Q: The target is cytochrome c from Alcaligenaceae: MKFAFAFAGLSLLVSSAAWANDAQLQRGKELFVSKAVPACAVCHTLKDAGSQGAIGPNLDELKPSADRIMKVLKDGMGAMPSFANSLSQEDMEAVTAYVVKSTGQ

The starting binder is a nanobody, numbered sequentially along its chain: QVQLVETGGGLVQAGGSLRLSCATSGFTSSIIAMGWYRQAPGKERELVASINIGGGTNYADSVKGRFTISRDNAKNTISLEMNSLKPDDTAVYYCNIISRGPRLQQNWGQGTQVTVSS

Predicted starting complex, target first:
Amino acid sequence: MKFAFAFAGLSLLVSSAAWANDAQLQRGKELFVSKAVPACAVCHTLKDAGSQGAIGPNLDELKPSADRIMKVLKDGMGAMPSFANSLSQEDMEAVTAYVVKSTGQ
Amino acid sequence: QVQLVETGGGLVQAGGSLRLSCATSGFTSSIIAMGWYRQAPGKERELVASINIGGGTNYADSVKGRFTISRDNAKNTISLEMNSLKPDDTAVYYCNIISRGPRLQQNWGQGTQVTVSS
């Protein structure tokens, strides 16, 4: 009886964390490749996404921080538009998490 | 007077093929990327394929290996070859052009319906 409670508790925590992280990264990839408008892949190279956009920075080379990505998504920068009116906060966070993970940050 | 005119949509059986074309005219800014987006009823618009001015292409995972985007600069057209079509490919397909400005500018066609029957 005592050992069953410890294993059950640990399993629940791991399962919950894994599901949230996987769902966020999956959404971030979908947004990057196709669901953002314009899609990030049109302008940016990112190997994990299979994208070959060269209009904006190659993200595998730039390796931007999460804070940098969020700021640029919210405000825009140079030719890159703001996504604040087309992506929710949650979606901007999902794209950010995906780019950070994919670039090994 | 920017114009994007899509052609080539229609009804096709699953496993069939279609070729979409987009004729472009009236741009005064440099065109830097072109692409196809699609939207099915009740779903988000999604990029299907894009091609940039340097020739780099991008495809949605769901169409990789089945769809091919190409560009004919002499005719100011972009095309989407769609092979091995599935019912899930049913959507309105929109041509999109991105052009240079202080911020990137987008222009859209009116859309062409693609319907894939099972």

Where do they meet?

A: Across target loops and short helical stretches, chiefly V33–V42, G50–I55 and G76–M80. The binder's framework covers much of the first stretch, CDR1 and CDR2 reach the second, and CDR3 the third. Structures and outcomes here are all computed, not measured: each effect comes from comparing predicted interfaces.

Q: The first step is P102Y, in CDR3. The proline only grazes target G78 and A79. What happens?

A: The swap is predicted to be harmless. Tyrosine grazes the same residues, so its larger ring seems to add little. It is not kept.

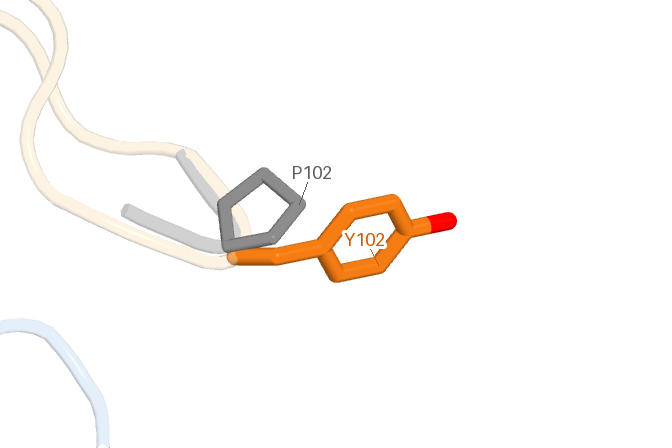
P102Y, with no target residue near enough to draw; close-ups show old side chains gray, new ones orange and target residues blue. Throughout, dashed lines are the polar contacts of just the one model drawn; only those that persist from model to model count as bonds in the text.

Q: What about L104K? This CDR3 leucine rests against target A79, and their backbones share a hydrogen bond.

A: It ranks lower. Lysine holds no steady contact, and binder N58 and Q106 lose contacts too. A charged side chain probably suits this small nonpolar patch poorly.

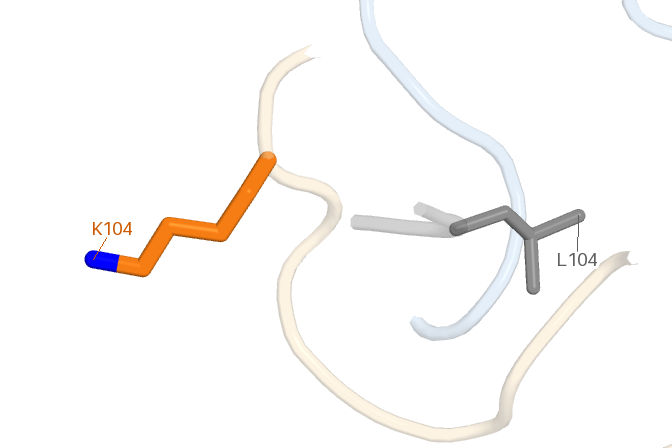
L104K, with the old binder laid onto the new pose.

Q: G56R and T57H come together in CDR2, where the old residues brush target Q52 and G50, respectively.

A: The ranking hardly moves, and neither is kept. Arginine leans on target Q52 while histidine finds no stable partner, suggesting that this edge matters little.

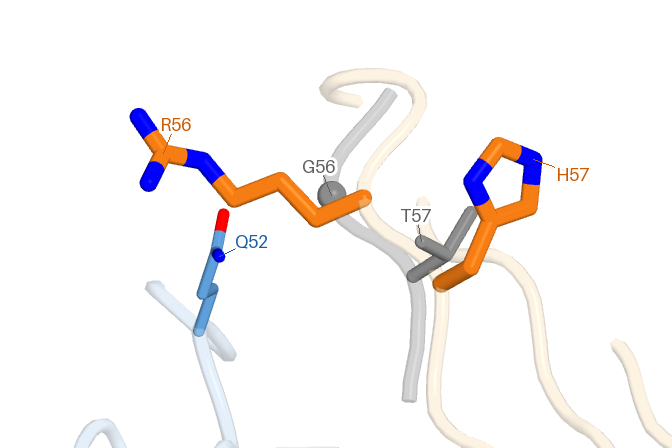
G56R and T57H beside target Q52.

Q: Also in CDR2, S50L with N52D? The serine skims target V42; the asparagine hydrogen-bonds to target Q52's backbone.

A: Predicted affinity is far lower. Leucine reaches target V42, but binder L47 loses it, and aspartate makes no lasting contact. Crowding or the new charge could be responsible.

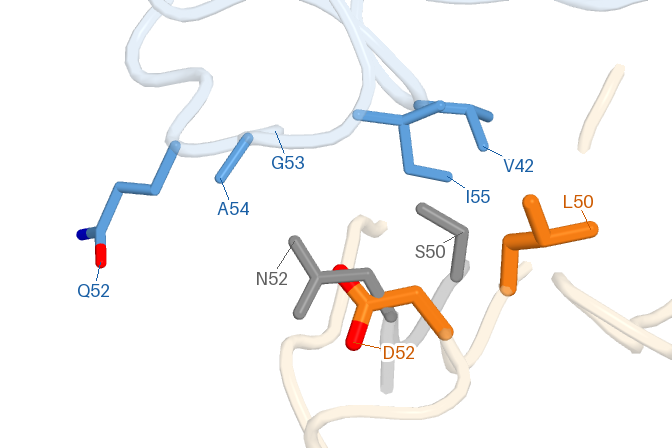
S50L and N52D near target V42, Q52 and I55.

Q: Next, N58W and R103F. In CDR2, N58 touches target A41 and S51 and hydrogen-bonds to the A41 and Q52 backbones. In CDR3, R103 lies against target G76 and bonds to M80's backbone.

A: The pair comes out behind in the prediction. Tryptophan meets target V33 and S51, while phenylalanine just brushes G78. The hydrogen bonds vanish at both positions, so either swap may be costly.

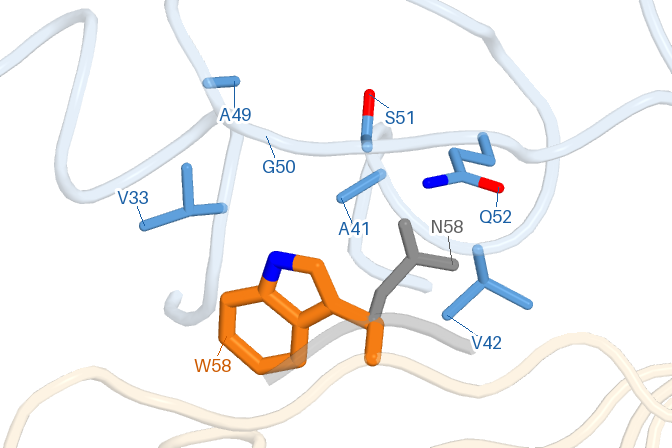
N58W among target V33, A41 and S51.

Q: And I98P with L104T, in CDR3? I98 lightly touches target P38 and V42; L104 holds target A79.

A: This step ranks lower. The pose shifts, proline meets target P38, and threonine only skims P81. Losing the backbone bond to A79 may matter, though proline could also distort the loop.

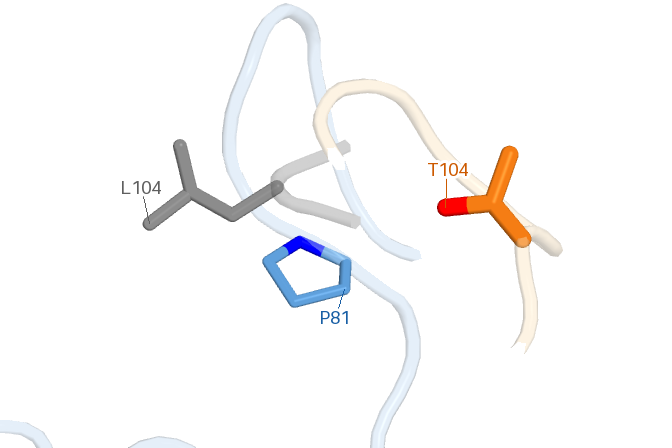
L104T near target P81, with the old binder laid onto the new pose.

Q: Now I98L and S99L. I98 has those same light contacts, and S99 has no steady partner.

A: Together they are predicted to be helpful and become the running best. L98 settles against target P38, plausibly a better nonpolar fit. L99 still makes no steady contact, but an indirect contribution remains possible.

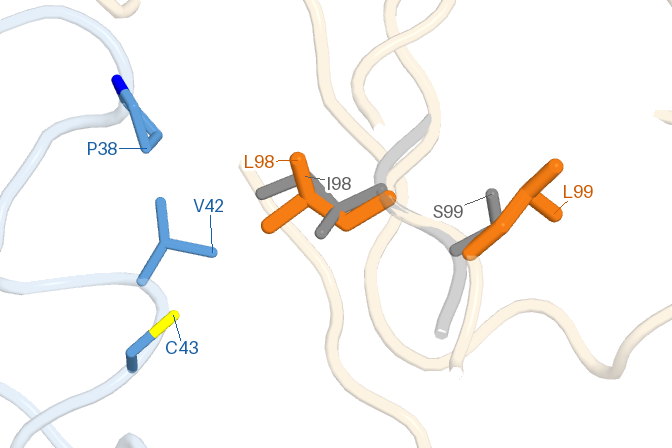
I98L and S99L near target P38, V42 and C43.

Q: What if that leucine against target P38 changes again, with L98Q?

A: The design ranks far lower. Glutamine touches target P38 and P81, but the pose shifts: binder L47 loses target V42, and N58 loses target A41. A polar amide seems ill suited to these nonpolar surroundings.

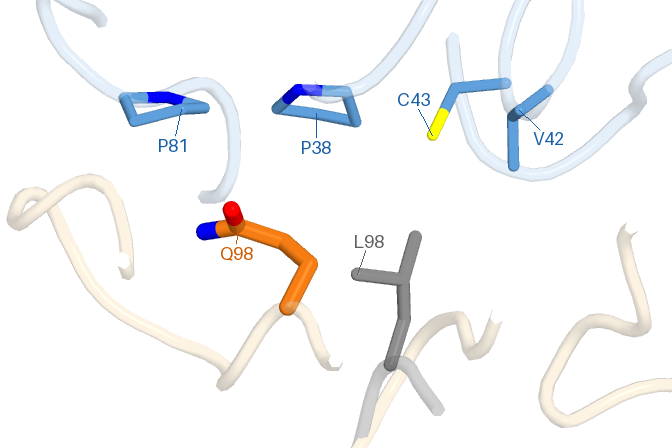
L98Q among target P38, V42, C43 and P81.

Q: How does I32Y fare? This CDR1 isoleucine sits against target I55.

A: Predicted affinity is about the same, so I32 stays. Tyrosine keeps the contact, and its extra size apparently gains nothing.

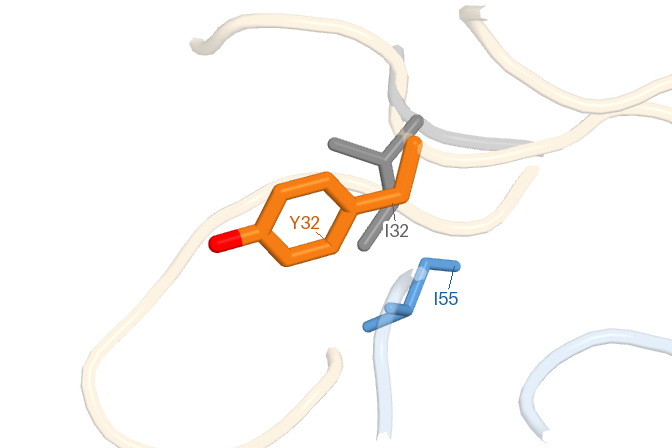
I32Y beside target I55.

Q: Then I32W with L98H, replacing the residues against target I55 and P38?

A: They are predicted to be harmful. Tryptophan touches target I55 and A79, and histidine retains P38, so lost contacts don't explain it. Histidine's polarity would fit the glutamine result, but tryptophan's bulk could also contribute.

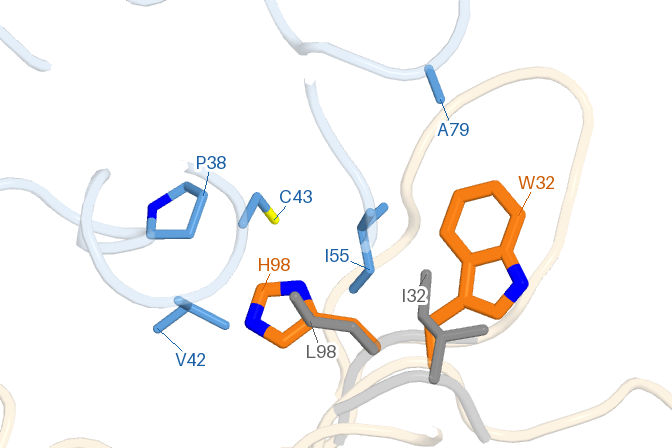
I32W and L98H near target P38, I55 and A79.

Q: S50T and R103S? In the running best, S50 skims target V42, and R103 only brushes target G78 and A79.

A: Predicted affinity is lower. Both new residues make only faint contacts. Elsewhere, binder N58 loosens from target A41 and S51, and binder E44 approaches target D91. Those like charges may repel, but neither swap can be singled out.

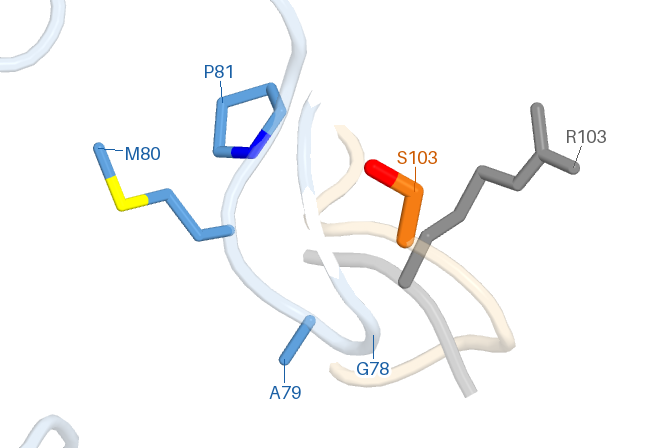
R103S beside target G78, A79, M80 and P81.

Q: Consider A33L, in CDR1, with N58Y. The alanine grazes target V42 and I55; the asparagine touches target A41 and S51 and bonds to A41's backbone.

A: This design comes out behind in the prediction. Leucine presses against target V42 and I55, and tyrosine keeps A41 and S51 without the hydrogen bond. Binder E44 again nears target D91, which may offset the added packing.

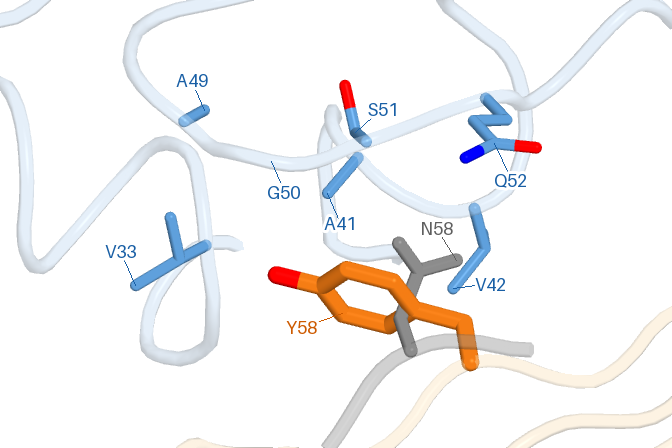
N58Y among target V33, A41 and S51.

Q: And N58F alone, replacing that same asparagine at target A41 and S51?

A: It ranks higher and becomes the running best. The ring spans target V33, A41, G50 and S51, and this broader packing probably outweighs the lost hydrogen bond. Tryptophan and tyrosine came with other swaps, so they are not directly comparable.

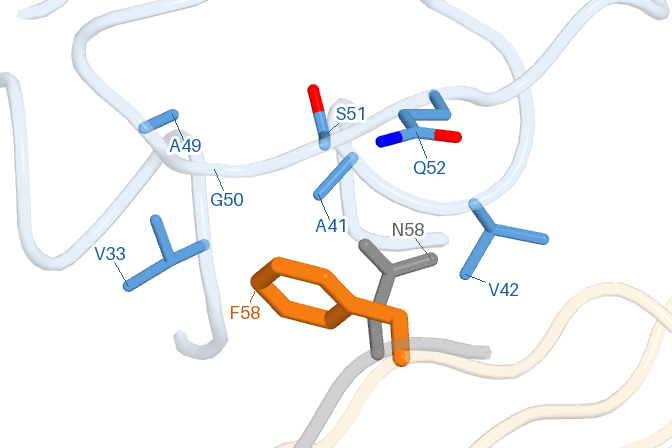
N58F among target V33, A41, G50 and S51.

Q: What does P102S do, given the proline's faint contact with target G78 and A79?

A: Predicted affinity is far lower. Serine has no steady contact, and neighboring R103 loses its hydrogen bond to target M80's backbone. Since tyrosine was tolerated earlier, proline itself seems dispensable; a small, flexible residue may support the loop less well than either ring.

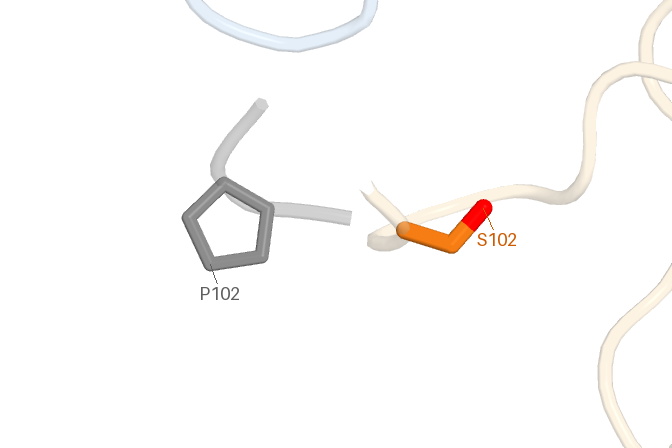
P102S, with the old binder laid onto the new pose.

Q: Next, N52T with L104I. N52 now has no steady partner, while L104 still touches and hydrogen-bonds to target A79.

A: The pair comes out ahead in the prediction, giving a new running best. Threonine gains target I55, and isoleucine preserves both interactions with A79. The new packing is a plausible reason, though either swap could contribute.

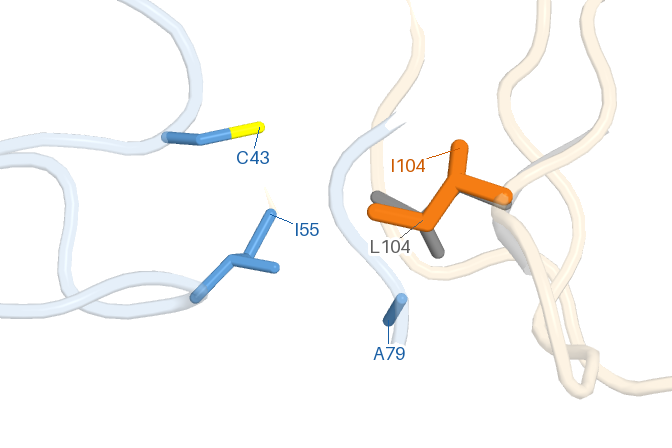
L104I near target C43, I55 and A79.

Q: What about F58Y with R103D? F58 covers target V33, A41, G50 and S51. R103 now lies against target G76 and hydrogen-bonds to the D75, G78 and M80 backbones.

A: This ranks lower. Tyrosine bonds to target A49's backbone but loses V33. Aspartate touches target A79 without arginine's bonds, and binder P102 loses a backbone bond to A79. Aspartate's inability to donate to backbone carbonyls is a likely cost, though tyrosine may share the blame.

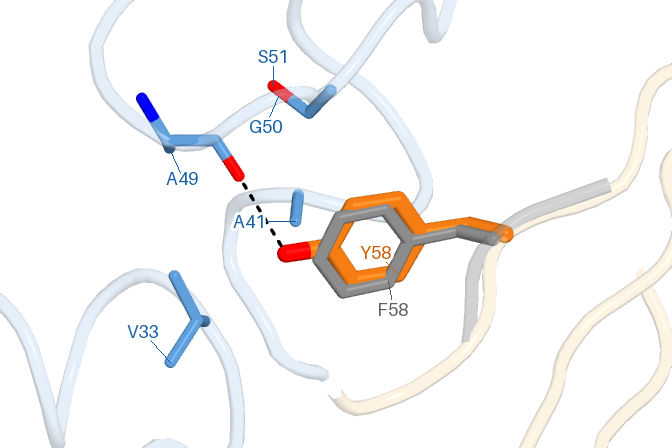
F58Y among target V33, A41, A49, G50 and S51.

Q: Which design is best overall?

A: The one carrying N52T, N58F, I98L, S99L and L104I. It ranks far higher than the start, with a confidently predicted interface: QVQLVETGGGLVQAGGSLRLSCATSGFTSSIIAMGWYRQAPGKERELVASITIGGGTFYADSVKGRFTISRDNAKNTISLEMNSLKPDDTAVYYCNILLRGPRIQQNWGQGTQVTVSS

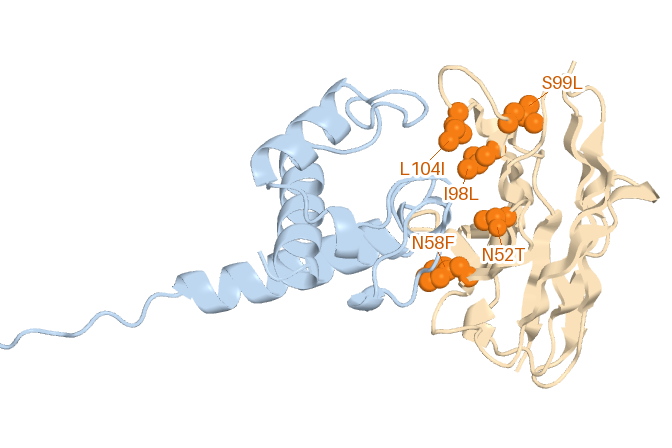
The final complex, target pale blue and binder pale orange, with changed side chains as orange spheres.

Q: What does this target want from a binder?

A: The predictions favor nonpolar packing combined with hydrogen bonds to the target's backbone. That means phenylalanine at binder 58 over target V33 and A41, leucine at 98 against target P38, and isoleucine or leucine at 104 against target A79. Target I55 accepts binder T52, and isoleucine or tyrosine at 32. CDR3 does best with a ring at 102 and arginine at 103, although 103 changes only alongside other swaps.

The unchanged framework also carries the modelled interface: E44 and E46 form salt bridges with target R27 and K35, Y37 and L47 bond to the target's backbone, and W108 covers target V37.

The predictions disfavor glutamine at 98, serine at 102 and lysine at 104. Paired swaps also argue, less firmly, against aspartate at 52 or 103 and extra bulk at 33 or 50.